# Side-chain edits to a minibinder for acyl carrier protein

The target was bacterial acyl carrier protein, which carries growing acyl chains during fatty acid synthesis.

Target sequence: MKDIIKQTYMEVLEQTGAELLVPDLENDVILLESGLDSLGFAILVATLDEKLGFDPFTMMDRPFYPSTFGEFVDIYEKMNPNK

Starting binder sequence: SSKLRKRFMVKILKQLSRFAIKFYKKNGLPPPPAIVDILNAATGHADELTEDDITEAVEEVMEIVEKEFPGDKSQEYQFLLDIKEAFIKKFVLQ

The site on the target centered on a helical stretch bearing the nonpolar residues L39, F41, A42, I43, V45 and A46. Around it lay the aromatic F57, F64 and Y65, the acidic D49, E50 and D55, and the polar Q15 and T16. The binder, 94 residues long, met this surface with helices 1 and 4.

All structures here were computed, and every verdict on binding came from a prediction rather than a measurement. Each mutant was made from the best design so far, called the template, and compared with it. Edited positions always refer to the binder.

## Mutant 1

Carrying I to L at position 12 and F to R at position 19, the binder was predicted to bind far more weakly than the template. On helix 1, I12 had rested against target L39 and I43, and F19 among target F41, A42, V45, F57 and F64. The mutant could not be placed reliably on the target. A charged arginine plausibly suited that nonpolar patch poorly, but the effects of the two edits could not be separated. Neither was kept.

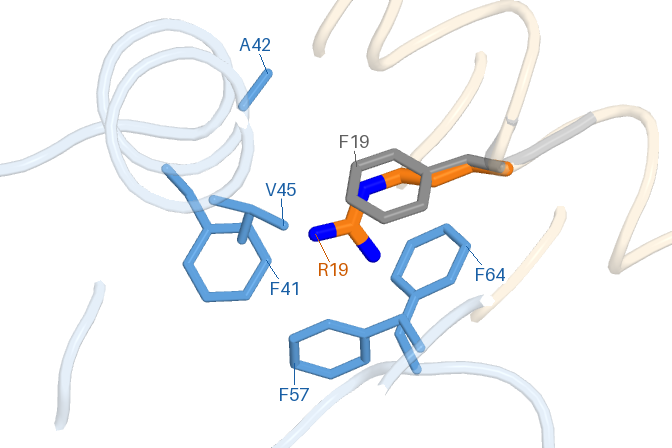
F to R at position 19, with the mutant laid onto the template's pose, the old side chain gray, the new one orange, and target F41, A42, V45, F57 and F64 blue. Here and below, any dashes link polar atoms that lie close in one sampled model; only those that persist from model to model count as bonds in the text.

## Mutant 2

Predicted affinity after I to A at position 12 stood far above that of the template. Isoleucine had packed against target L39 and I43, which alanine only grazed. Helix 4, however, gained contacts: binder I83 met target A42, binder F87 met target L39, and binder K90 hydrogen-bonded to the backbone of target T16. The smaller side chain probably let the binder settle closer. This mutant became the template.

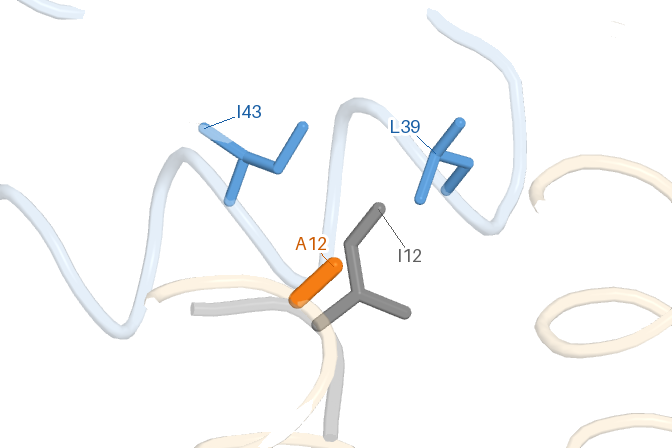
I to A at position 12, beside target L39 and I43.

## Mutant 3

For L to F at position 4 with R to Q at position 18, the computed verdict was a weaker binder. Neither residue at position 4 held a steady target contact. R18 had formed salt bridges with target D49 and D55 and leaned on T58, whereas neutral glutamine merely brushed D55 and T58. Binder K14 picked up a salt bridge to D49. The lost charge was the likelier cause, though it was not tested alone. Both edits were dropped.

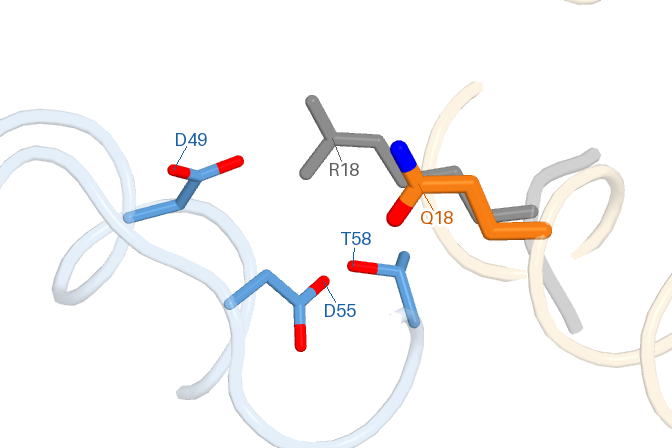
R to Q at position 18, with target D49, D55 and T58.

## Mutant 4

With L to K at position 80, the modelled affinity fell sharply. L80, on helix 4, had made no lasting contact with the target, and the mutant had no dependable bound structure, so contacts did not explain the loss. Lysine may have disturbed the binder's own nonpolar packing. Leucine was retained.

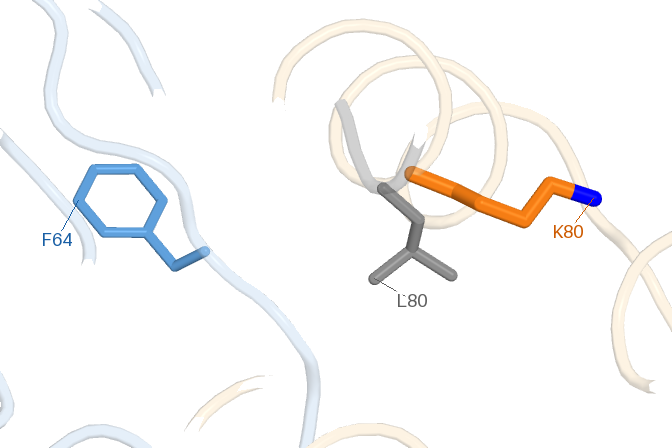
L to K at position 80, near target F64.

## Mutant 5

Carrying L to Q at position 4, the binder was essentially unchanged in predicted binding. Leucine, near the start of helix 1, had no steady partner, and glutamine only skimmed target Q15. The position apparently did not need a nonpolar side chain. The template stayed as it was.

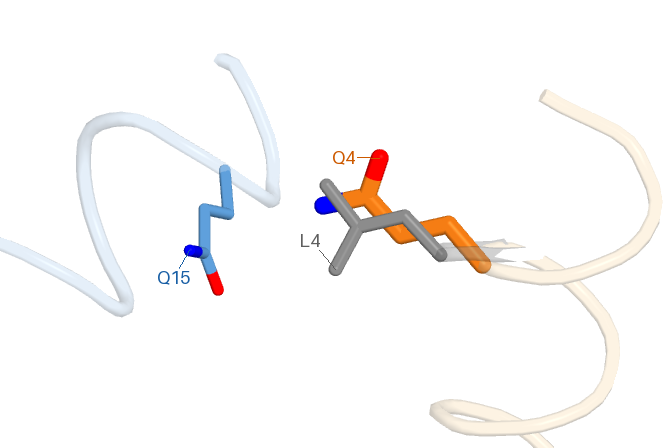
L to Q at position 4, near target Q15.

## Mutant 6

Computed affinity after F to L at position 8 stood above that of the template. Both side chains packed against target Q15 and I43. Farther along helix 1, binder K22 gained packing against target F57 and hydrogen bonds to the backbones of target F57 and R62. The smaller leucine may have let the helix seat better while preserving nonpolar contact. The edit was carried forward.

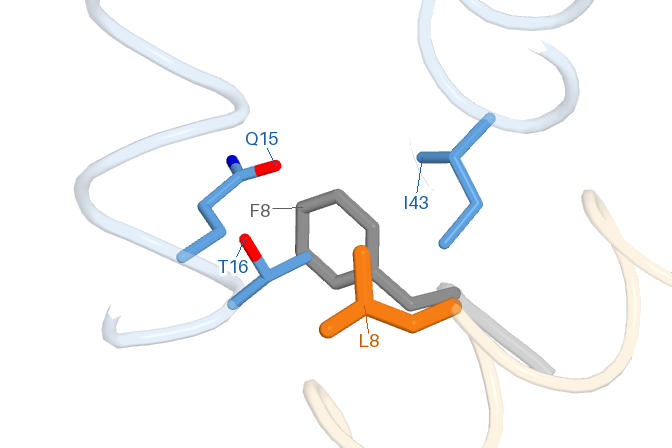
F to L at position 8, with target Q15, T16 and I43.

## Mutant 7

For L to S at position 4, the predicted verdict was an equivalent binder. In the current template L4 lay against target Q15, and the short, polar serine gave up that contact. It seemed to contribute little, and the edit was not adopted.

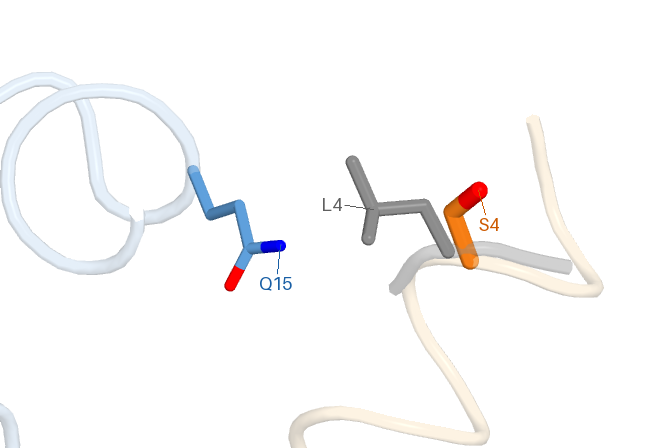
L to S at position 4, near target Q15.

## Mutant 8

With K to L at position 11 and F to M at position 79, the expected affinity rose. K11 had touched target A46, hydrogen-bonded to T47 and formed a salt bridge with E50. Leucine instead covered the nonpolar I43 and A46, while binder R7 and K14 took over the pairing with E50.

On helix 4, methionine kept phenylalanine's contacts with target F41 and Y65 but lost S38 and F64. Binder F19 shifted from target F64 to Y65, and binder K22 released target F57. Adding nonpolar contact while keeping E50 paired may have helped, but neither edit could be credited alone. Both entered the template.

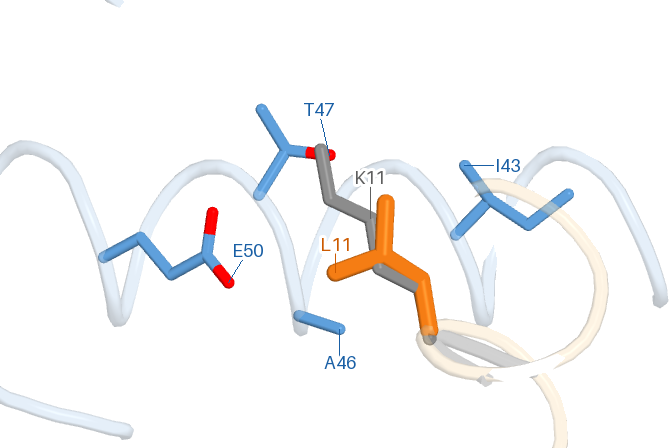
K to L at position 11, with target I43, A46, T47 and E50.

## Mutant 9

Carrying F to W at position 19, the binder was impaired in modelled binding. Tryptophan kept phenylalanine's contacts with target F41, A42 and F57 and exchanged Y65 for V45. Binder R18 added packing against target D55, and binder M79 against target S38. Despite these gains, the larger ring perhaps fitted the patch less well. Phenylalanine stayed.

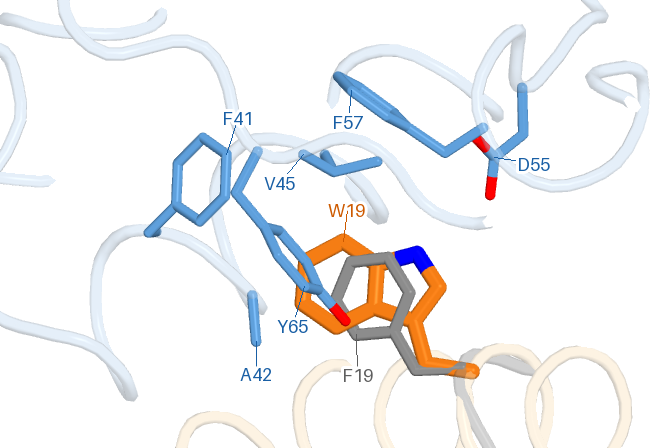
F to W at position 19, among target F41, A42, V45, D55, F57 and Y65.

## Mutant 10

Predicted affinity after A to L at position 12 stood far below that of the template. Leucine pressed on target L39 and I43, which alanine had scarcely reached, but binder L11, F87 and K90 lost their packing against target I43, L39 and T16, respectively. Like the original isoleucine, it probably propped the two surfaces apart. Alanine was retained.

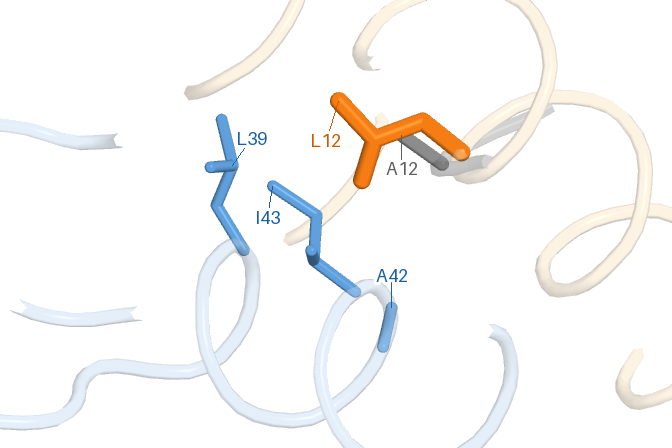
A to L at position 12, beside target L39, A42 and I43.

## Mutant 11

For L to I at position 11, the computed verdict was a poorer binder. Leucine had spanned target I43 and A46, but isoleucine reached only I43. Binder R18 also lost target T58, although binder F19 gained target V45 and binder Q75 gained target Y65. Branching next to the backbone may have given isoleucine a less suitable shape. The edit was set aside.

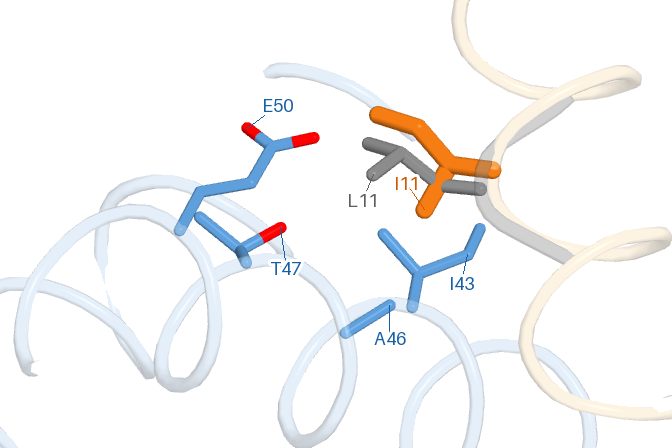
L to I at position 11, with target I43, A46, T47 and E50.

## Mutant 12

With R to K at position 18, the predicted affinity stayed about where it was. Lysine preserved arginine's salt bridge with target D49 and its contact with T58, and added a salt bridge and packing with D55. Either positive side chain appeared to serve this acidic edge. The template kept arginine.

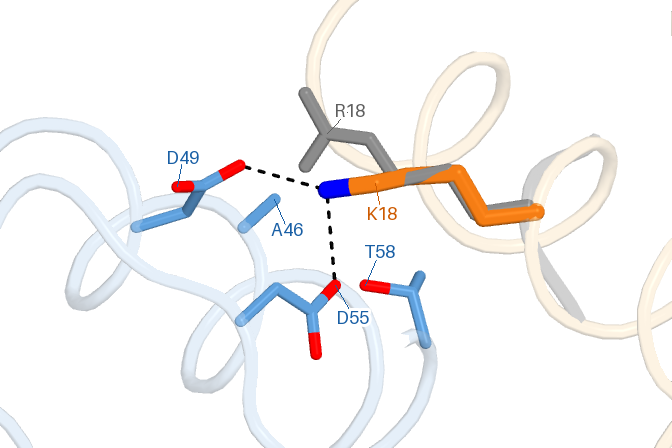
R to K at position 18, with target A46, D49, D55 and T58.

## Mutant 13

Carrying I to H at position 83, the binder was severely impaired in predicted binding. From helix 4, isoleucine had packed against target S38 and A42, whereas histidine made only glancing contact with these and L39. Its flat, more polar ring presumably could not replace the close aliphatic fit. The edit was discarded.

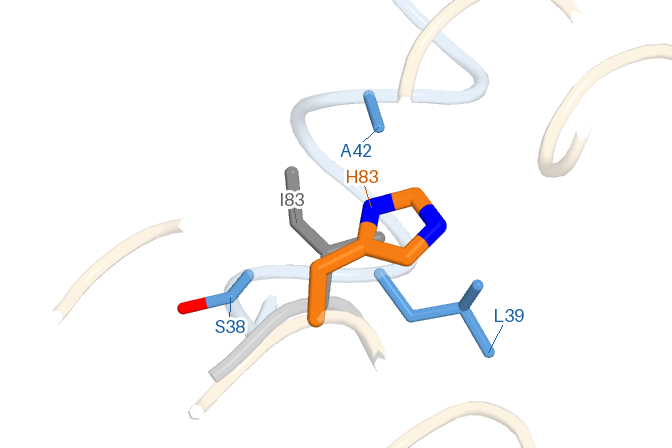
I to H at position 83, facing target S38, L39 and A42.

## Mutant 14

Modelled affinity after H to K at position 45 stood roughly level with that of the template. Neither side chain at this helix 2 position engaged the target steadily, so the added positive charge was probably too remote to matter. The template was unchanged.

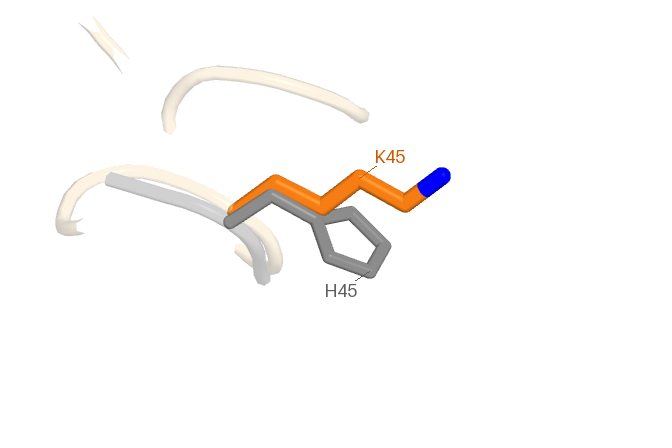
H to K at position 45, with no target residue close enough to draw.

## Mutant 15

For A to W at position 86 with K to L at position 90, the predicted verdict was a much weaker binder. Both original residues, on helix 4, had lain against target L39, and K90 had also touched target T16 and hydrogen-bonded to its backbone. No trustworthy bound arrangement emerged for the mutant. Tryptophan may have crowded L39, and leucine's side chain could not supply the hydrogen bond, so either edit could have been responsible. Neither was kept.

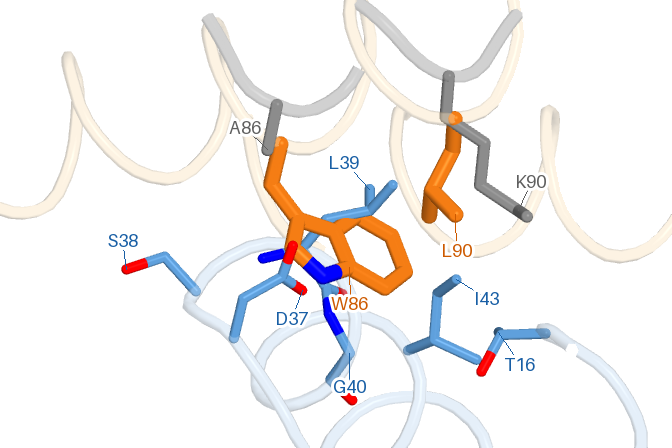
A to W at position 86 and K to L at position 90, laid onto the template's pose, with target T16, D37, S38, L39, G40 and I43.

## Mutant 16

With L to Q at position 8 and F to W at position 19, the computed affinity fell. Glutamine traded leucine's packing against target Q15 and I43 for a hydrogen bond to the target Q15 backbone and contact with T16. Tryptophan kept all of phenylalanine's partners, including Y65 this time, and added target V45 and a hydrogen bond to D55. Binder Q15 also bonded to the backbone of target A46. Because tryptophan alone had already been unfavorable, the part played by glutamine remained unclear. Both edits were dropped.

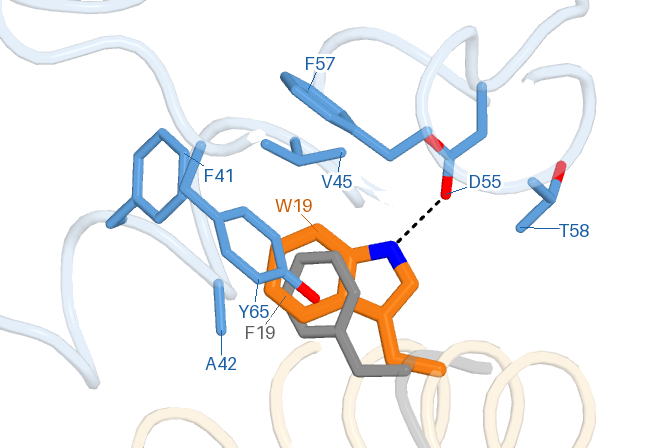
F to W at position 19, among target F41, A42, V45, D55, F57, T58 and Y65.

## Mutant 17

Carrying K to P at position 22 and E to D at position 63, the binder was predicted to bind about as well as the template. Proline lost lysine's hydrogen bond to the backbone of target M60, kept contact with target P63 and added R62. Binder position 63, on helix 3, had no steady target partner in either form. Elsewhere, binder F91 lost target L39, while binder Q15, R18 and F19 gained contacts with target A46, D49 and V45, respectively. These shifts may have balanced out. The template was retained.

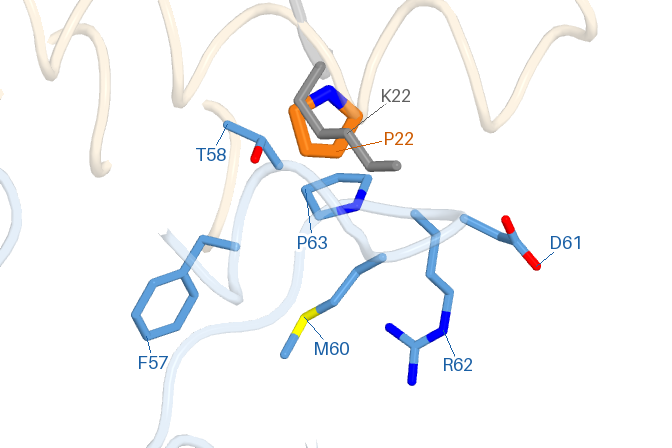
K to P at position 22, with target F57, T58, M60, D61, R62 and P63.

## What the target wants from a binder

The best design was mutant 8, predicted to bind far better than the start. It carried F to L at position 8, K to L at position 11, I to A at position 12 and F to M at position 79.

Final binder sequence: SSKLRKRLMVLALKQLSRFAIKFYKKNGLPPPPAIVDILNAATGHADELTEDDITEAVEEVMEIVEKEFPGDKSQEYQMLLDIKEAFIKKFVLQ

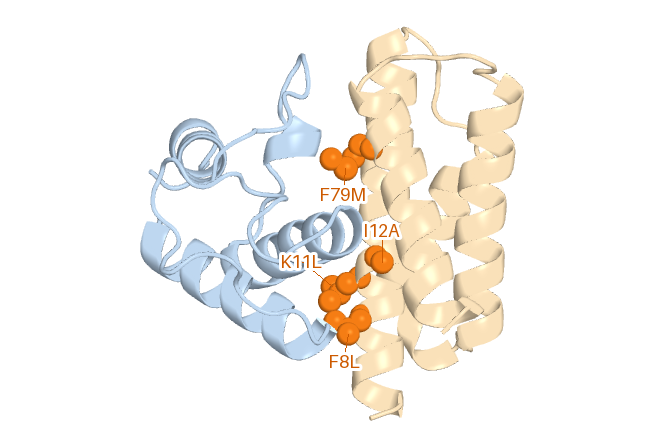
The final complex, with the target pale blue, the binder pale orange and the side chains that differ from the start as orange spheres.

The predictions favored a closely fitted nonpolar center. On binder helix 1, this meant leucines at positions 8 and 11 against target I43, a small alanine at 12, and phenylalanine at 19 among the target's aromatic rings. On helix 4, isoleucine at 83 suited target S38 and A42, while binder A86, F87, K90 and F91 gathered around target L39. Methionine at 79 met target F41 and Y65, though it was never assessed alone. At the rim, binder R7 and K14 paired with target E50, and either arginine or lysine at 18 paired with target D49. Position 4 tolerated glutamine or serine, and position 45 lysine.

The predictions argued against bulk at position 12, tryptophan at 19, isoleucine at 11, lysine at 80 and histidine at 83. Arginine at 19, glutamine at 18, tryptophan at 86 and leucine at 90 were also suspect, but appeared only in paired edits. Overall, they favored side chains that let both helices sit against the target over larger ones that added contacts of their own.